# Nanobody designs against a Bacteroidota peroxiredoxin

Target, a peroxiredoxin from Bacteroidota: MGGKAPNFTLNNVLGNPVSLRDIKQKYLLIDFWASWCRPCRRENKNLVNVYKKYKNKGFSIVSISLDEYSKKEDWIKAIKSDGLAWTQLSDLKGMESPVALLYRVAKLPQNFLVDADGIIIAKDLYETDLEKYLEKILYPQK

Starting nanobody, numbered sequentially along its chain: QVQLVESGGGLVQAEGSLRLSCLVSGDTFSSGALGWYRQAPGKQREFVARIYPDGGTSYADSVRGRFTISKDNSKKTLYLQMGSLQPEDTAVYYCRLFGSGNYWGQGTQVTVSS

Predicted starting complex, target first:
């Protein structure tokens, strides 16, 4: 049994604040990335496919960019270029972001899967591992 | 294993200059964000400068205009050119590579005397 995901409030691309606790989903993937991170950009393609498949099945994604302010335009451009159609947040403080420190982010990409009670139930699910895990928890067998 | 080895530290008088180097082993040099951080005695480690894979740079306000970060991808070496040094720049300077992992060097001492 994992710990409670720390709450945070970060601005979306329009500058509007969004709090983790206000995102109501059966399962939520908290995804840490940056526009300059090539492995993140590759995983974004997988996340688009996973999001399309599961977004109406109690699953969503919130992505937190570790781009700093000087990279704000690159961040916004990457969201559009990669087709990231879910909640996109950043404090634009880079690798010194208080949220990244709070989650002890040690690499990019890094992610945390959170259940409806706010409990972290899995970490670092990439490529086929993410879809396999979602199938298991969304469609459990007895 | 990725290893980061800093060099170029030492004692310098105020208003002087130093150039720090950081040699990075492994294949991740070009794909990560590279940076310099420093830690003065009794203080928390703080950000100094960063260079991204595309060559873009960022600086802490305290060093902007005095320090220049650069890299040489063929030599897998990160540099920090430090000018107009002041006693408050005295610290252990750490090289960092952040990307597919989070790697730190062992640090090099910079001491600025007045």
């Amino acid at each position: 049994m994992g710990g409670k995901a720390p709450n945070f409030t970060l601005n979306n691309v329009l500058g509007n604040p969004v709090s983790l606790r206000d995102i109501k989903q059966k399962y939520l993937l908290i995804d840490f990335w940056a526009s300059w991170c090539r492995p993140c950009r590759r995983e974004n393609k997988n996340l688009v496919n996973v999001y399309k498949k599961y977004k109406n099945k109690g699953f969503s994604i919130v992505s937190i960019s570790l781009d700093e302010y000087s990279k704000k335009e690159d961040w916004i451009k990457a969201i559009k270029s990669d087709g990231l159609a879910w909640t996109q947040l950043s404090d634009l403080k880079g690798m010194e972001s208080p949220v990244a420190l709070l989650y002890r982010v040690a690499k990019l990409p890094q992610n945390f899967l959170v259940d409806a009670d706010g409990i972290i139930i899995a970490k670092d699910l990439y490529e086929t591992d993410l879809e396999k895990y979602l199938e298991k928890i969304l469609y459990p067998q007895k | 294993q990725v290893q980061l080895v800093e060099s170029g530290g030492g004692l310098v008088q105020a208003e002087g200059s130093l150039r720090l180097s950081c040699l990075v082993s492994g294949d991740t040099f070009s794909s990560g964000a590279l940076g310099w951080y420093r830690q003065a005695p009794g203080k928390q480690r703080e950000f100094v400068a960063r260079i991204y894979p595309d060559g873009g740079t960022s600086y802490a306000d305290s060093v902007r205009g005095r320090f220049t970060i650069s890299k040489d991808n063929s030599k897998k070496t990160l540099y920090l050119q430090m000018g107009s040094l002041q006693p408050e720049d005295t610290a252990v300077y750490y090289c960092r590579l952040f990307g597919s992992g989070n790697y730190w060097g062992q640090g090099t001492q910079v001491t600025v005397s007045s």

All structures and binding effects here were predicted, not measured, and may be mistaken.

## The loops around target Trp36

The first design made the change P53F in the nanobody's CDR2, where the proline had rested against target Trp36. The calculation strongly disfavored it, and the starting sequence remained the current lead. No reliable bound arrangement emerged. Proline is compact and restricts the backbone, so a phenylalanine may have both loosened the loop and crowded the tryptophan.

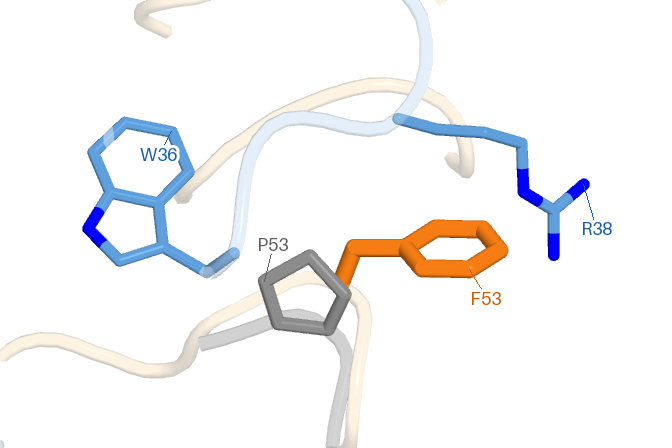
P53F beside target Trp36 and Arg38, with the old side chain gray, the new one orange and target residues blue, as in all the close-ups. Dashes in these pictures mark polar contacts in a single prediction; the text follows the consensus of the predictions, so the two can differ.

G32A added a methyl group to a CDR1 glycine that had made no consistent contact with the target. This too was heavily disfavored, and it was dropped. The nanobody could no longer be placed with confidence. No lost contact explained this, but glycine can adopt backbone angles that alanine tolerates poorly, and the loop may have needed them.

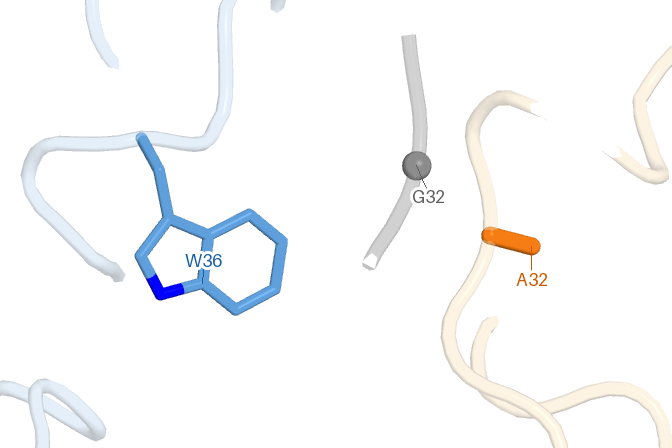
G32A, shown with target Trp36.

One position earlier in CDR1, S31D replaced a serine that had only grazed target Trp36. The calculation favored this design, which became the current lead. Asp31 lightly touched both Trp36 and Arg38 of the target, while the nanobody's framework Tyr37 stopped packing against target Glu96. A negative charge near the arginine was a plausible source of the gain, although no salt bridge was seen in this model.

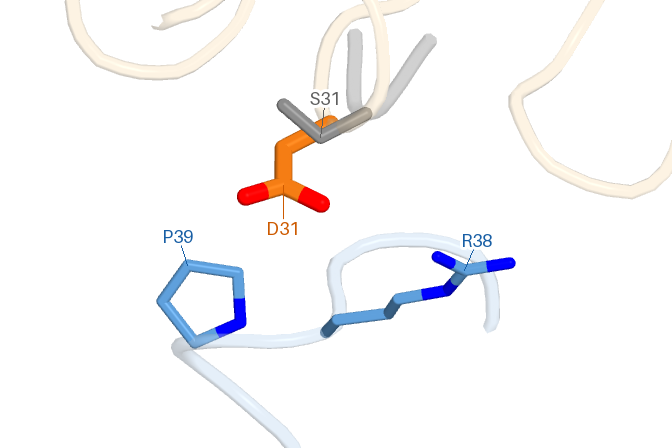
S31D, shown with target Arg38 and Pro39.

## CDR3 and the polar contacts of CDR2

With Asp31 in place, G101Y put an aromatic ring on a CDR3 glycine that had brushed target Ala106 and Lys107. It was disfavored by a wide margin and set aside. Tyr101 found no lasting contact, and the damage spread: binder Asn102 lost its backbone hydrogen bond to target Ala106, binder Arg96 its salt bridge to target Glu96, and binder Ala33 its packing on target Met95. The tyrosine had probably shifted the loop.

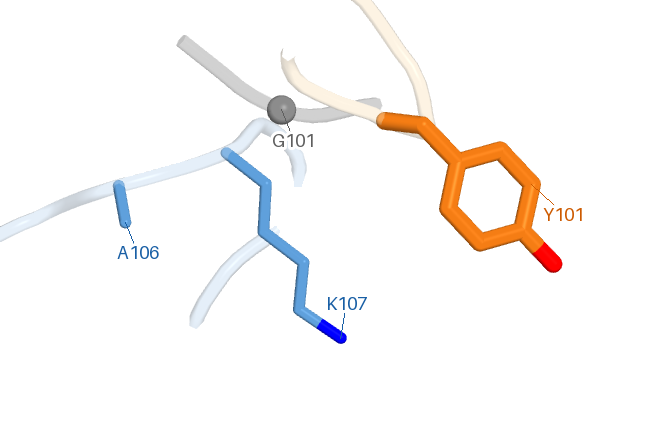
G101Y, shown with target Ala106 and Lys107.

G99I changed another CDR3 glycine, whose backbone had been hydrogen-bonded to the backbone of target Leu108. The calculation came out strongly against it, so the current lead stood. The complex had no dependable geometry. Isoleucine branches right next to the main chain, and bulk at that point may have interfered with the close approach of the two backbones.

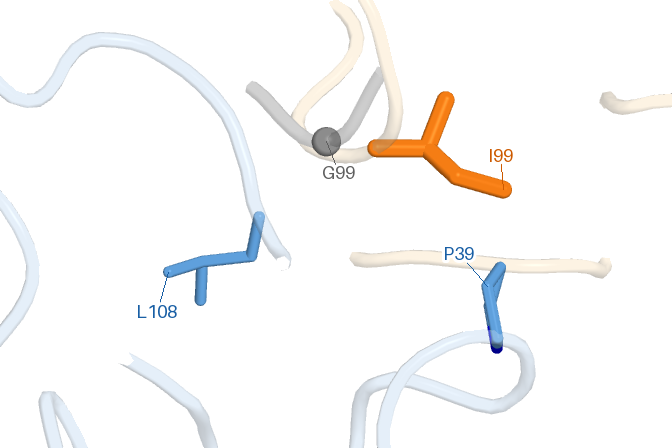
G99I, shown with target Pro39 and Leu108.

S58W+N102S altered two loops together. In CDR2, Ser58 had hydrogen-bonded to target Glu68, and in CDR3, Asn102 had made the backbone bond to target Ala106. The pair was sharply disfavored and was not kept. No convincing complex was predicted. Tryptophan seemed a poor substitute for a small hydroxyl beside a carboxylate, but its effect could not be separated from that of the serine at 102.

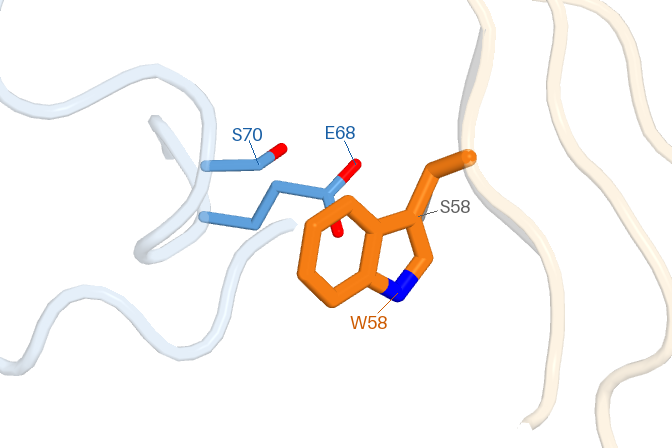
S58W laid onto the earlier design's pose, with target Glu68 and Ser70.

P53I+G56D stayed within CDR2, replacing the proline that lay on target Trp36 and a glycine that just reached target Lys71. Again the design was strongly disfavored, and both changes were discarded. Its position on the target was uncertain. An aspartate near a lysine might have been attractive, but the design removed both a proline and a glycine, residues that often shape a turn. Like P53F, it was consistent with a need for Pro53, though here the blame could have been shared.

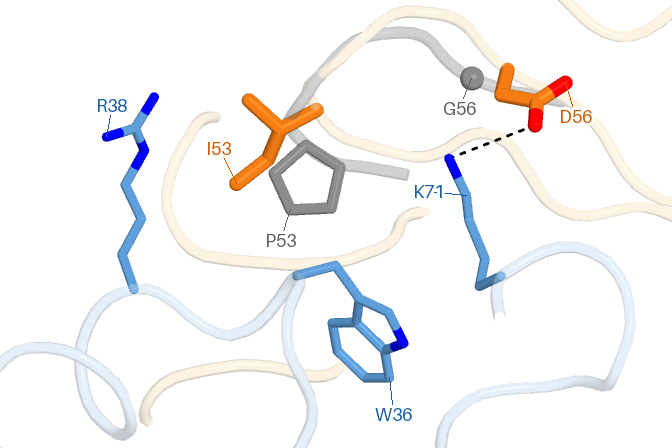
P53I+G56D, shown with target Trp36, Arg38 and Lys71.

Next came Y52N+S58N, also in CDR2. Tyr52 had packed against target Trp36, Glu68 and Lys71, and both it and Ser58 had hydrogen-bonded to Glu68. The calculation disfavored the double change severely, leaving the current lead as it was. It gave no trustworthy binding mode. Asparagine can donate hydrogen bonds, but it has neither the reach nor the broad ring of tyrosine, and it is larger than serine. Either mismatch could have mattered.

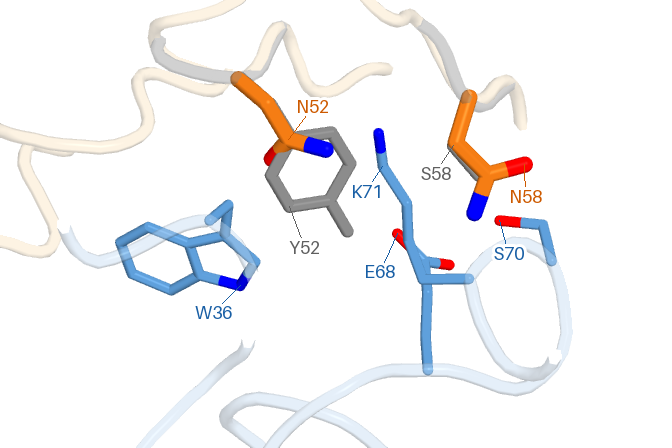
Y52N+S58N laid onto the earlier design's pose, with target Trp36, Glu68, Ser70 and Lys71.

R96Y+G99F introduced aromatic residues into CDR3, in place of the arginine that had paired with target Glu96 and the glycine bonded to the backbone of target Leu108. This design was also heavily disfavored and went no further. The nanobody had no well-defined place on the target. Losing a positive charge near the glutamate and forcing a rigid ring into position 99 were both possible causes.

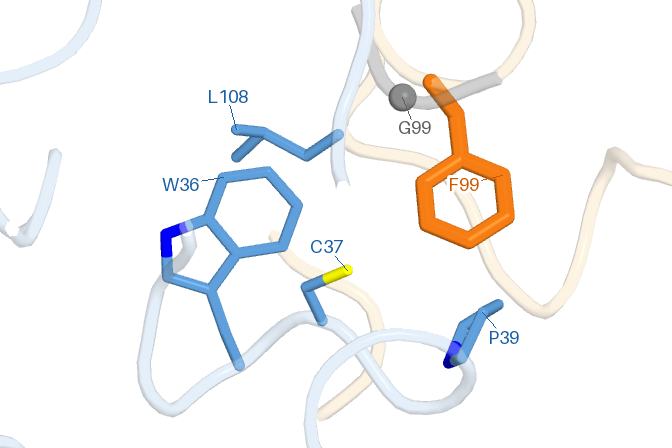
G99F, shown with target Trp36, Cys37, Pro39 and Leu108.

G101D returned to the CDR3 glycine at the edge of target Ala106 and Lys107. The calculation weighed heavily against it, and Gly101 stayed. Although an aspartate could in principle have paired with the lysine, no reliable complex resulted. Since tyrosine had also fared badly, the loop probably depended on glycine's flexibility or small size here.

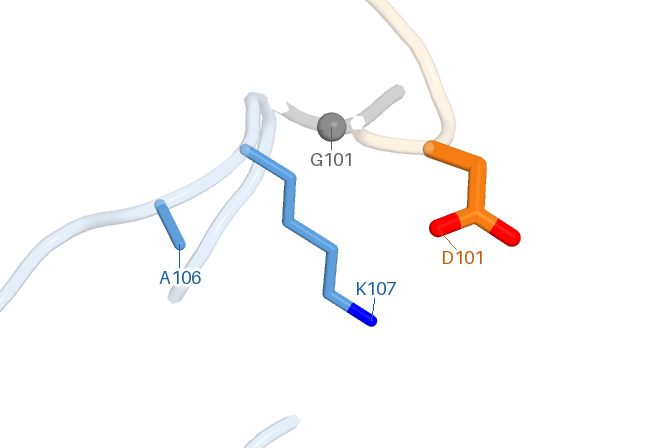
G101D, shown with target Ala106 and Lys107.

## Target Met95 and the Ala106 to Leu108 stretch

A33L enlarged a CDR1 alanine that, in the current lead, had packed on target Trp36 and Met95. The design was favored and took over as the current lead, now carrying S31D+A33L. Leu33 touched the same residues, and its larger nonpolar side chain likely filled the space beside them more completely. Nearby, binder Arg50 stopped packing on Met95. Binder Asp54 lost its salt bridge to target Lys71, but also its unfavorable closeness to target Asp74, so those effects may have partly cancelled.

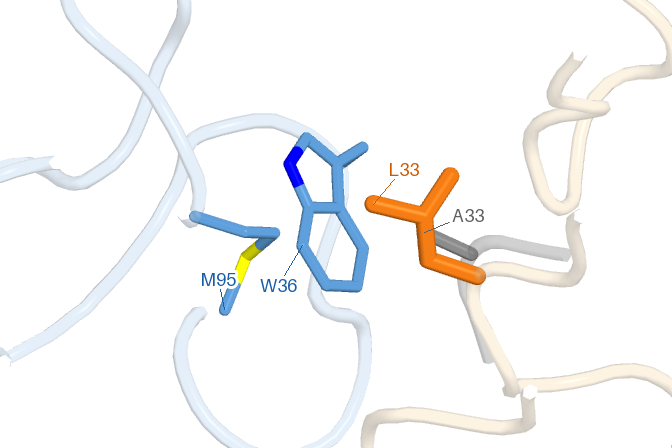
A33L, shown with target Trp36 and Met95.

N102Y replaced the CDR3 asparagine that had both packed on target Ala106 and hydrogen-bonded to its backbone. It was strongly disfavored by the calculation and was not carried forward. Tyr102 only skimmed Ala106, and the backbone bond was gone. Target Glu96 also switched partners, gaining a salt bridge to binder Arg96 and losing the one to binder Arg50. The ring was probably too bulky to let this end of the loop lie close to the target.

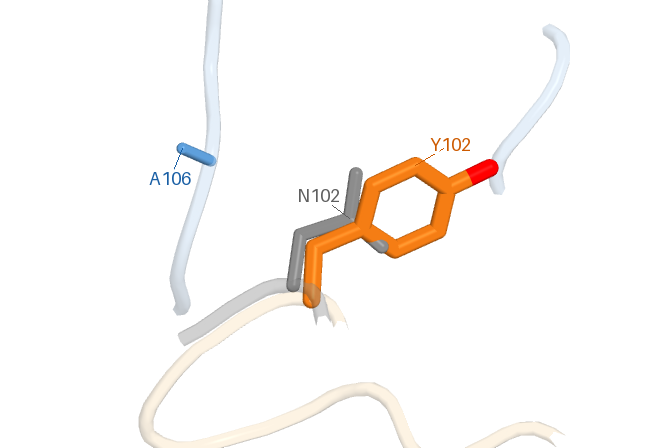
N102Y, shown with target Ala106.

F98L swapped one hydrophobic CDR3 residue for a smaller one. The phenylalanine had nestled against target Met95, Ala106, Lys107 and Leu108. The calculation disfavored the swap by a large margin, and Phe98 was retained. With leucine there, the binding mode became uncertain. Hydrophobicity alone was apparently not enough, and the site seemed to need the size and flat shape of the ring.

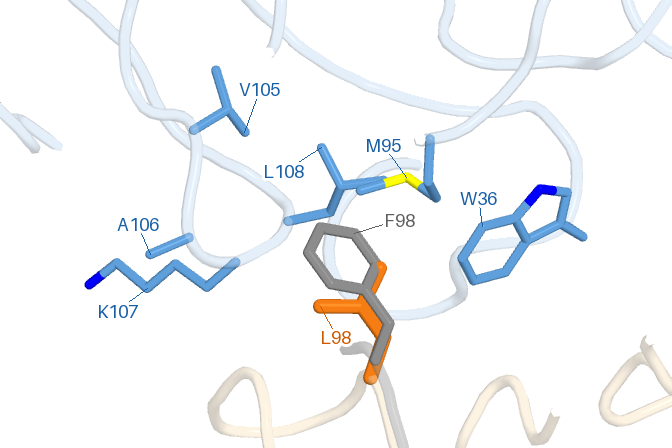
F98L, shown with target Trp36, Met95, Val105, Ala106, Lys107 and Leu108.

G99L+N102D changed the CDR3 residues that had bonded to the target's backbone, Gly99 at Leu108 and Asn102 at Ala106, where the asparagine had also packed. The calculation favored the pair, and both changes joined the current lead. The backbone bonds survived. Leu99 added packing against target Pro39, in a helix, while Asp102 no longer packed on Ala106.

Leucine branches one carbon farther from the main chain than isoleucine and is more flexible than phenylalanine, which may have let it reach the proline without disturbing the backbone. Aspartate, for its part, kept nearly the shape of asparagine. Neither change was tried alone, and the earlier replacements at 99 had been made without Leu33, so the gain could not be assigned to either residue.

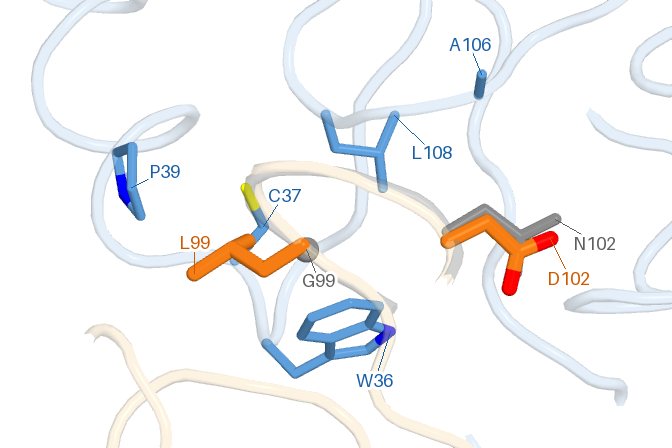
G99L+N102D, shown with target Trp36, Cys37, Pro39, Ala106 and Leu108.

## Charged and nonpolar contacts across the three loops

Y52E+L99K placed charges at positions that had supplied packing. CDR2 Tyr52 had lain against target Trp36 and Lys71 and hydrogen-bonded to Glu68, while CDR3 Leu99 had covered target Pro39 and bonded to the backbone of Leu108. The design was strongly disfavored, and the current lead was unchanged. No credible complex was obtained. A glutamate at 52 could have been repelled by Glu68, and a lysine at 99 would have brought charge to a nonpolar contact. Either might have been enough.

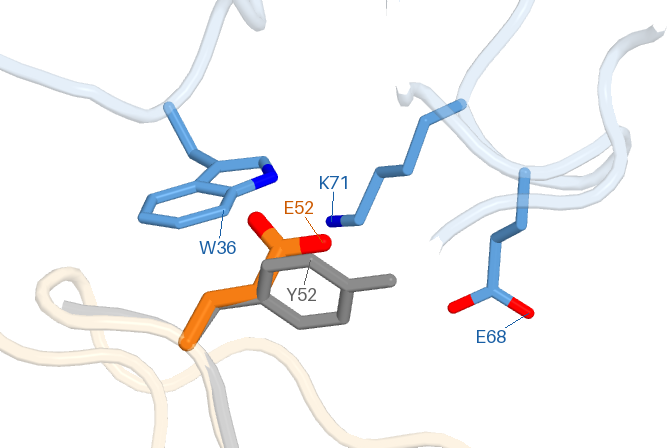
Y52E laid onto the earlier design's pose, with target Trp36, Glu68 and Lys71.

R50G+G101S removed the CDR2 arginine that had formed salt bridges with target Glu68 and Glu96, and gave a side chain to the CDR3 glycine near target Ala106 and Lys107. The calculation disfavored this combination just as broadly, with a large drop, and it was abandoned. The nanobody was not placed reliably. Leaving the glutamates without their shared partner was a likely cost, but other replacements of Gly101 had done badly on their own, so the arginine's share remained unknown.

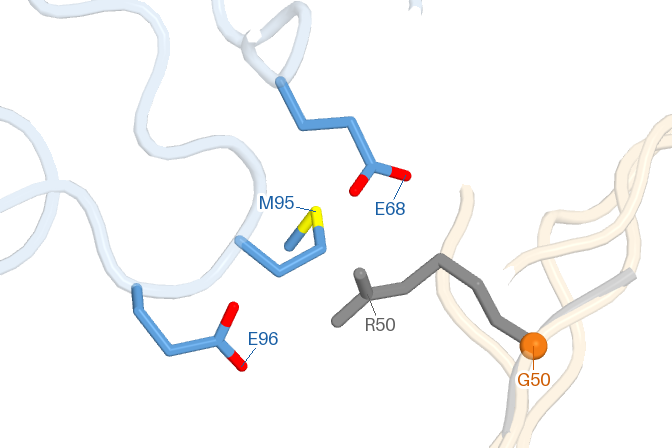
R50G laid onto the earlier design's pose, with target Glu68, Met95 and Glu96.

S100A took the hydroxyl off a CDR3 serine that had made only glancing contact with target Lys107. The calculation was essentially indifferent, and the current lead kept its serine. Ala100 touched the lysine just as lightly, which suggested that the hydroxyl had contributed little.

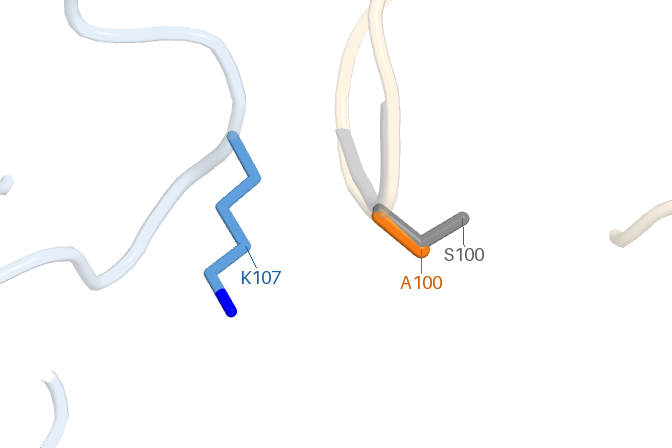
S100A, shown with target Lys107.

L33A restored the original CDR1 alanine in place of the leucine packed on target Trp36 and Met95. The reversal was heavily disfavored, so Leu33 stayed. The model no longer settled on a bound arrangement, even though earlier designs with Ala33 had done so. This supported the value of leucine's bulk and suggested that the altered CDR3 had come to depend on it, though the contacts did not show how.

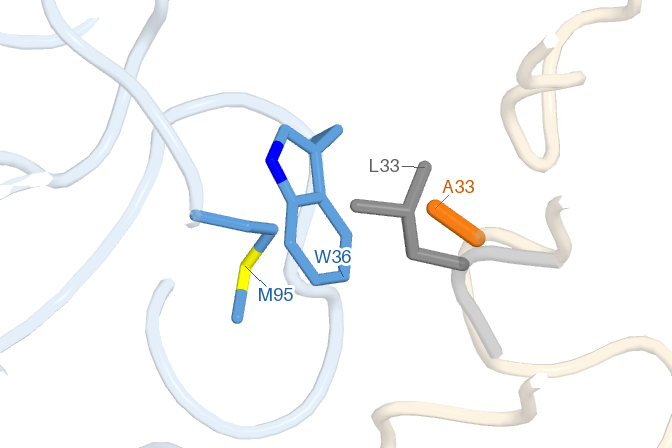
L33A laid onto the earlier design's pose, with target Trp36 and Met95.

## What the target wants from a binder

The best design overall carried S31D+A33L+G99L+N102D. The calculation strongly favored it over the starting nanobody and modelled its interface with confidence, including a salt bridge between binder Asp31 and target Arg38.

Final nanobody: QVQLVESGGGLVQAEGSLRLSCLVSGDTFSDGLLGWYRQAPGKQREFVARIYPDGGTSYADSVRGRFTISKDNSKKTLYLQMGSLQPEDTAVYYCRLFLSGDYWGQGTQVTVSS

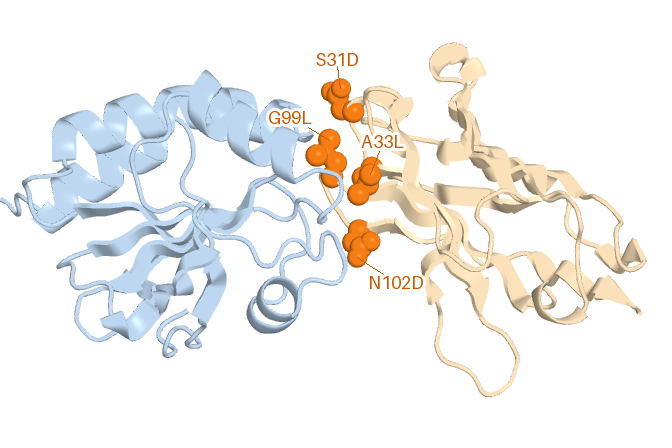
The whole final complex, with the target pale blue, the binder pale orange and the side chains that differ from the start as orange spheres.

The predictions favored well-fitted nonpolar side chains over the target's Trp36 and Met95. Binder Leu33 touched both, Pro53 and Tyr52 lay against the tryptophan, and Phe98 spanned Met95 and the Ala106 to Leu108 stretch. Shrinking Leu33 or Phe98 was costly, as was putting phenylalanine at 53.

Around that core, the favored designs complemented the target's charges. Binder Asp31 faced Arg38, and binder Arg50 bridged Glu68 and Glu96. The hydroxyls of binder Tyr52 and Ser58 suited Glu68, and that of framework Tyr37 suited Glu96. Positions 50, 52 and 58 were changed only in pairs, and 37 not at all, so their individual importance was less certain.

In CDR3, the predictions favored keeping the backbone bonds to target Leu108 and Ala106, with leucine at binder position 99 reaching target Pro39 and a compact aspartate at 102, a combination tested only together. Position 100 accepted serine or alanine. The calculation argued against isoleucine at 99, against a bulky ring at 102, and against replacing Gly32 or Gly101, which hardly touched the target but probably allowed their loops to fit it.